Scientist: A histidine sits on a helix of our target, with an arginine beside it and a glutamate about a turn away. The target is a pentapeptide repeat-containing protein from an unclassified Acinetobacter, possibly just one domain, and the binder is a nanobody.

Target sequence: MTQNHEIKNRWTGEVLFTCEIPEGMESGMIARHVAEAAIAADANLRDANLRGADLYDADLRDADLYDADLRDADLRGANLRGANLRGAN

Starting nanobody: EVQLVESGGGLVQAGGSLRLSCAASGSISSIVIMGWYRQAPGKQRVVVASIDSRGSADYSNSVKGRFTISRDNAKNTVYLQMNSLKPEDTAVYYCWLAKRNKPAYWGQGTQVTVSS

Here is the predicted structure of the unmutated complex.
Amino acid sequence: MTQNHEIKNRWTGEVLFTCEIPEGMESGMIARHVAEAAIAADANLRDANLRGADLYDADLRDADLYDADLRDADLRGANLRGANLRGAN
Amino acid sequence: EVQLVESGGGLVQAGGSLRLSCAASGSISSIVIMGWYRQAPGKQRVVVASIDSRGSADYSNSVKGRFTISRDNAKNTVYLQMNSLKPEDTAVYYCWLAKRNKPAYWGQGTQVTVSS
Repeated sequence: MTQNHEIKNRWTGEVLFTCEIPEGMESGMIARHVAEAAIAADANLRDANLRGADLYDADLRDADLYDADLRDADLRGANLRGANLRGAN
Repeated sequence: EVQLVESGGGLVQAGGSLRLSCAASGSISSIVIMGWYRQAPGKQRVVVASIDSRGSADYSNSVKGRFTISRDNAKNTVYLQMNSLKPEDTAVYYCWLAKRNKPAYWGQGTQVTVSS
């Protein structure tokens, strides 16, 4: 069985990115994996709702996270080189 | 549609090494993640490693430090270098990939057997 995972707009709930992640992925990997996939796909993550996301050690290089909601996200060890965090909280 | 072809499995002694390959063909645009799952006899299929198109890799805890995933984007091919193999690594190894907004795709699997 597979699971769809979504990143949504923080204001509207509109789906910004989705992909299927097969069962059997460790729970601590899922949010990091989905965020990395979205960035690799050049998804528009402006206004993304990433509140509470487990992004420990995530590779977020060059991410466009303008106005993203990162409150309560775990960003320890994350690589944010080149990321646009203007307006993000 | 996407086709995935695995190769490189086989029988190896504990402590040895194997390198798996998986080539993707067909509708290969929008591939965002490639990786490997494995299924040991009588067990659920579980993640081994994954890599995105930028080369950012993730590993299950059971293989960290021993396995290395890599990707050749020009060939849409993912590799798994498996070092320091243990009998508990015995499994069918499945290549998989995810595309944006599409179901995940699976290879047919390649058997890896690690004898003690």

Colleague: That histidine is the target's H33, with numbering sequential along each chain rather than by an antibody scheme. Every structure and binding effect here is inferred by computation, not observed.

Scientist: The first candidate carries D52→T and D58→L in the binder's CDR2. Both aspartates lie near the target's E36. D52 also touches its A40, while D58 salt-bridges its R32 and hydrogen-bonds H33. Is complex formation favoured or disfavoured?

Colleague: Favoured, in the prediction, so this becomes the current lead. T52 rests against E36, and L58 against the target's M29, R32 and H33. Removing negative charges near E36 plausibly helps, though neither mutation can take sole credit.

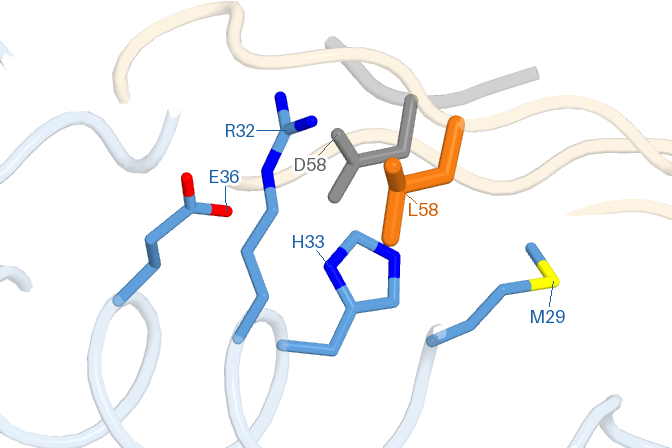
D58→L beside the target's M29, R32, H33 and E36, with the old side chain gray, the new one orange and target residues blue. Throughout, dashed lines are the polar contacts of just the one model drawn; the text follows the consensus of the predictions, so the two can differ.

Scientist: A57 in CDR2 only grazes the target's R32. Does A57→P impair binding?

Colleague: No, predicted binding is left intact, and the current lead stays. Proline grazes R32 too, so the loop seems to tolerate its rigidity without benefiting.

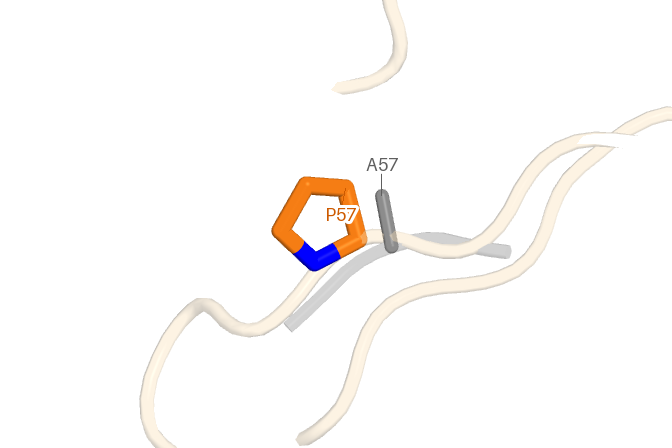
A57→P, with no target residue near enough to draw.

Scientist: Take L58→S with K99→I. L58 covers the target's M29, R32 and H33, and K99 in CDR3 skims its C19. Does this variant hold on as well?

Colleague: No, it is predicted to hold on less well. S58 hydrogen-bonds R32 but gives up the packing, and I99 finds no steady partner. Uncovering the helix may be the cost, but either mutation could contribute.

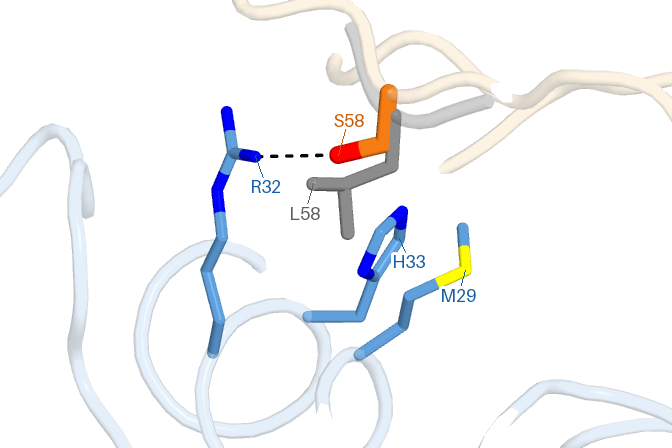
L58→S with the target's M29, R32 and H33.

Scientist: R100 in CDR3 leans on the target's F17 and A43. Is formation favoured or disfavoured by R100→N?

Colleague: Neither; computed formation is essentially unaffected. N100 settles against the target's A41 instead, apparently a fair exchange.

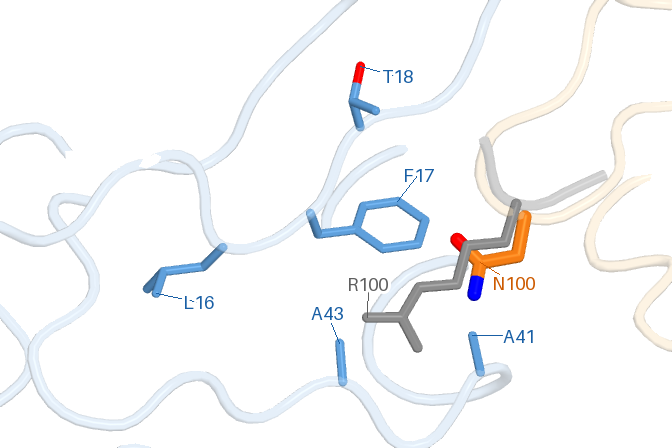
R100→N with the target's L16, F17, T18, A41 and A43.

Scientist: V32 in CDR1 contacts the target's A37, and the binder's A57 hardly meets R32. Does V32→L with A57→P impair binding?

Colleague: No, modelled binding stays about level, so neither is kept. L32 reaches the target's F17, A40 and A41, while P57 makes no lasting contact. The binder's N101 loses a backbone hydrogen bond to the target's T18, perhaps offsetting the added packing.

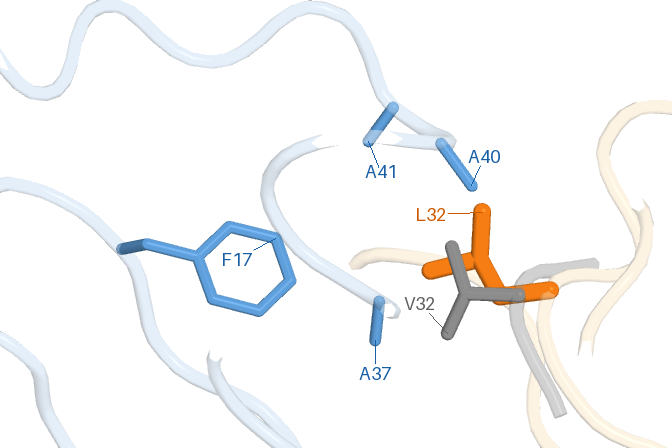
V32→L with the target's F17, A37, A40 and A41.

Scientist: R54 in CDR2 salt-bridges the target's D59, touches its A40 and R61, and hydrogen-bonds the R61 backbone. Does the R54→F variant hold on as well?

Colleague: No, its predicted hold is weaker. F54 lies against the target's I39 and A40 but cannot replace the polar bonds. Those seem worth more than relieving the like-charge encounter with R61.

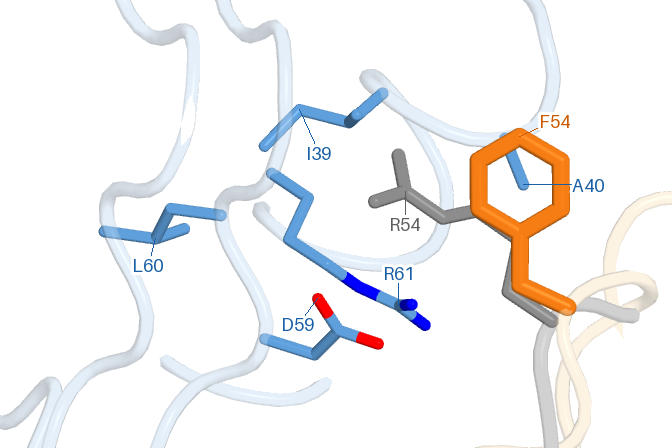
R54→F with the target's I39, A40, D59, L60 and R61.

Scientist: Consider S53→A with R100→N. S53 in CDR2 brushes the target's A40, and R100 meets its F17 and A43. Is formation favoured or disfavoured?

Colleague: Neither, by the prediction, and the current lead stands. A53 still only brushes A40, and N100 contacts F17 and A41. The serine hydroxyl appears dispensable.

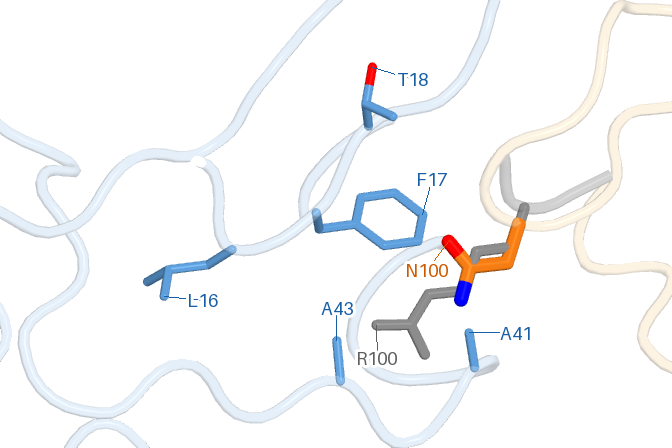
R100→N with the target's L16, F17, T18, A41 and A43.

Scientist: V32 sits against the target's A37, and P103 in CDR3 scarcely reaches its E20. Does V32→W with P103→K impair binding?

Colleague: Yes, predicted binding is impaired. W32 contacts the target's A40 and A41, K103 forms no salt bridge with E20, and the binder's S50 loses its packing against H33. Tryptophan may be too bulky, or losing proline may loosen CDR3.

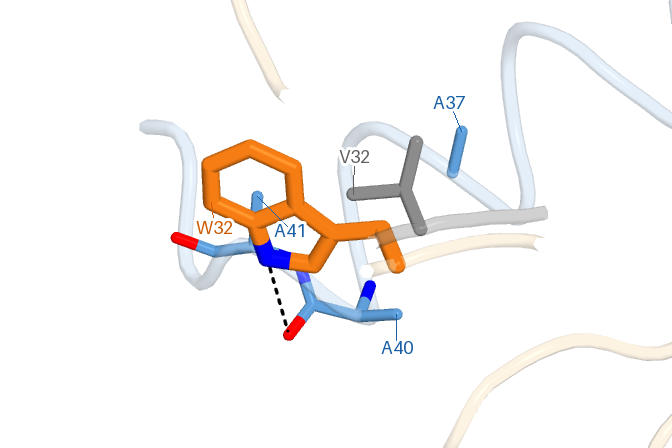
V32→W with the target's A37, A40 and A41.

Scientist: S50 in CDR2 touches and hydrogen-bonds the target's H33, and R54 bonds to its D59 and R61. With S50→F and R54→P, does the binder hold on as well?

Colleague: No, it is expected to hold on far less well. No reliable binding arrangement emerges, so there are no contacts to read. Phenylalanine might crowd H33, while proline removes arginine's charge and could distort the loop.

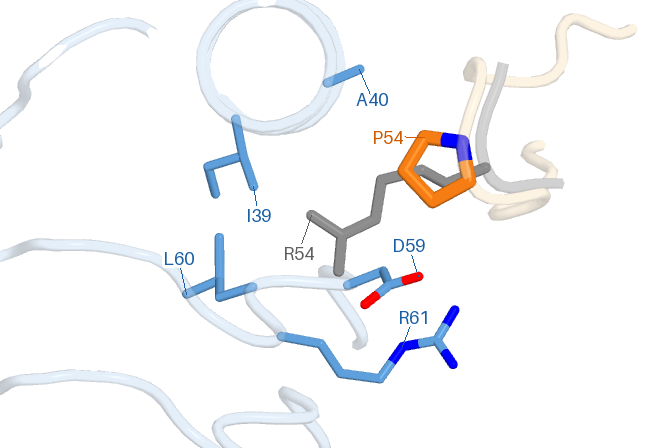
R54→P with the target's I39, A40, D59, L60 and R61.

Scientist: K102 in CDR3 makes only glancing contact with the target's E20. Is formation favoured or disfavoured by K102→S?

Colleague: Neither; predicted formation hardly changes. Serine stays just as peripheral, suggesting the lysine's charge does little for the interface.

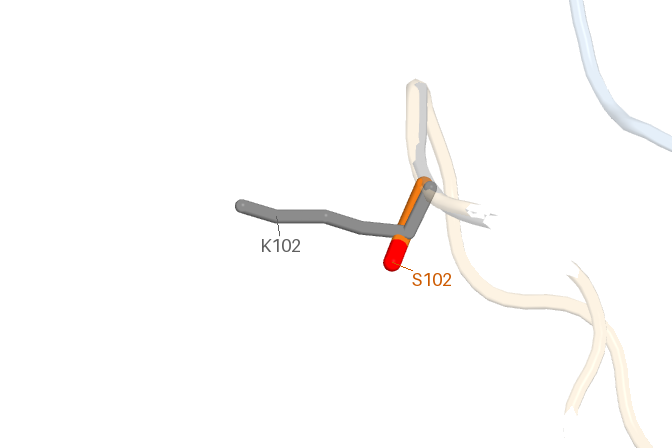
K102→S, with no target residue near enough to draw.

Scientist: V32 contacts the target's A37, and A98 in CDR3 just skims its E20. Does V32→L with A98→L impair binding?

Colleague: No, it greatly improves predicted binding, and this becomes the current lead. L32 covers the target's A40 and A41, and L98 reaches its C19. The binder's W96 gains contact with H33 as S50 lets go, and R100 shifts from F17 to A41. The leucines probably fill nonpolar space. Since V32→L brought no gain alongside A57→P, I suspect L98 or the pairing, but L98 never appears alone.

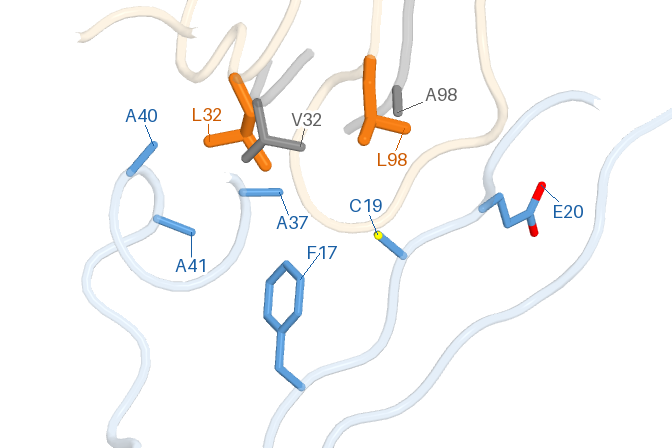
V32→L and A98→L with the target's F17, C19, E20, A37, A40 and A41.

Scientist: Take R54→G with R100→S. R54 engages the target's A40, D59 and R61, while R100 touches its A41 and hydrogen-bonds that backbone. Does the variant hold on as well?

Colleague: No, the computed hold is far weaker. G54 keeps only a backbone hydrogen bond to R61, and S100 hardly reaches A41. Losing the D59 salt bridge fits the phenylalanine result, though both shortened side chains may matter.

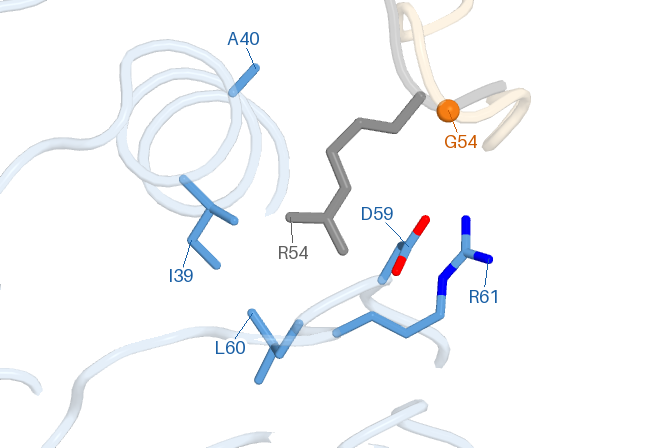
R54→G with the target's I39, A40, D59, L60 and R61.

Scientist: L58 still lies across the target's M29, R32 and H33. Is formation favoured or disfavoured by the reversion L58→D?

Colleague: Neither, as modelled, so leucine stays. D58 touches M29 and H33 and salt-bridges R32, while the binder's S50 regains its bond to H33. Meanwhile, the binder's S56 and A57 lose hydrogen bonds to the helix. This looks like an even trade, hinting that the first candidate's gain owes more to T52, although the background differs.

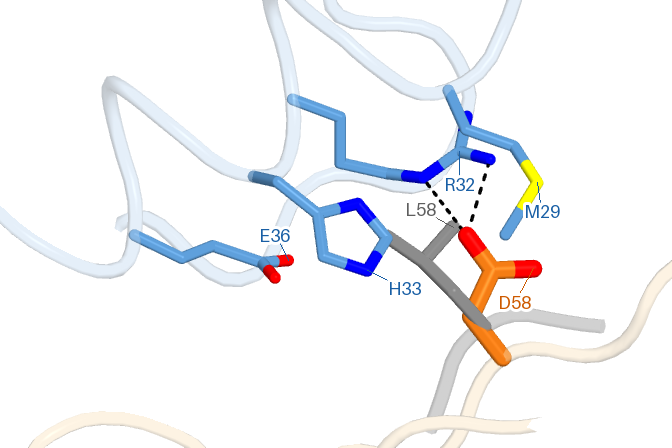
L58→D with the target's M29, R32, H33 and E36.

Scientist: With L58 on that same patch and R100 bonded to the target's A41, does L58→V with R100→G impair binding?

Colleague: Yes, predicted binding is severely impaired. V58 keeps leucine's partners, but G100 has no stable contact, and the binder's R54 and W96 lose contact with A40 and H33, respectively. Glycine may free CDR3 too much, although valine could share the blame.

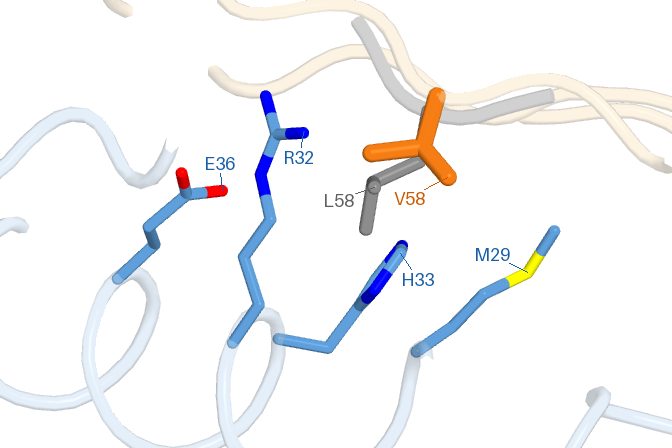
L58→V with the target's M29, R32, H33 and E36.

Scientist: A104 in CDR3 only skirts the target's T2 and P22. Does the A104→I variant hold on as well?

Colleague: Yes, and even better in the prediction, making it the current lead. I104 nestles against the target's E20 and P22, with a backbone hydrogen bond to E20. The binder's N61 also bonds to the target's E26. The larger side chain probably fits this strand more snugly, outweighing lost packing elsewhere, including L98 against C19.

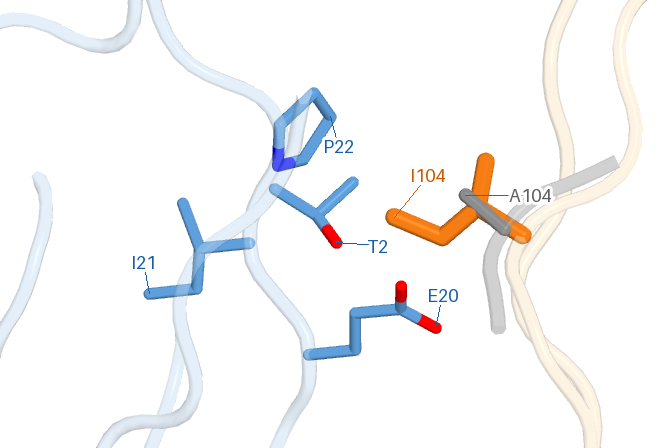
A104→I with the target's T2, E20, I21 and P22.

Scientist: The binder's I33, in CDR1, rests on the target's H33 and A37. Is formation favoured or disfavoured by I33→T?

Colleague: Neither; expected formation is about the same, so isoleucine stays. T33 only grazes both, and the binder's Y37 loses the target's P22 and G24. The binder's V47 and W96 pick up P22, and L98 regains C19, which may compensate.

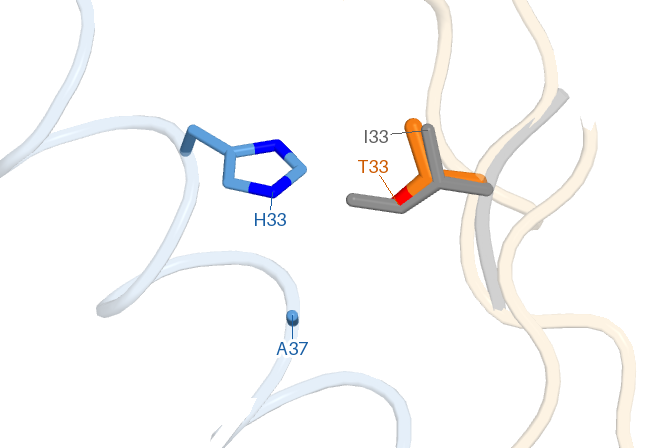
I33→T with the target's H33 and A37.

Scientist: Which design comes out best overall?

Colleague: The one carrying V32→L, D52→T, D58→L, A98→L and A104→I. It is predicted to bind far better than the start, with a confidently modelled interface.

Final sequence: EVQLVESGGGLVQAGGSLRLSCAASGSISSILIMGWYRQAPGKQRVVVASITSRGSALYSNSVKGRFTISRDNAKNTVYLQMNSLKPEDTAVYYCWLLKRNKPIYWGQGTQVTVSS

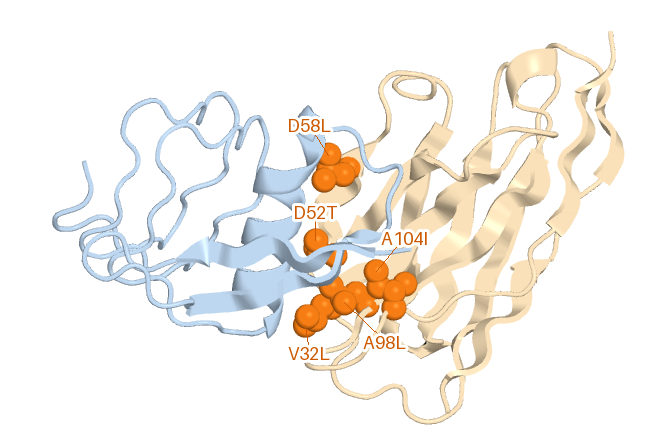
The final complex, target pale blue and binder pale orange, with side chains that differ from the start as orange spheres.

Scientist: So what does this target want from a binder?

Colleague: The predictions favour nonpolar coverage of its helix and neighbouring strand, with polar bonds at the edges. On the binder, that means isoleucine at 104 against the target's E20 and P22, leucines together at 32 and 98, and arginine at 54 for the target's D59. Neutral threonine at 52 appears to suit the target's E36. Position 58 accepts leucine or aspartate, and 100 takes arginine or, in an earlier lead, asparagine. The binder's Y37, V47 and W106 line the target's stretch from P22 to M25, and W96 meets H33, though none is varied.

The predictions argue against replacing R54. More tentatively, because these come paired with other mutations, they disfavour large aromatics at binder positions 32 and 50, serine or valine at 58, and serine or glycine at 100.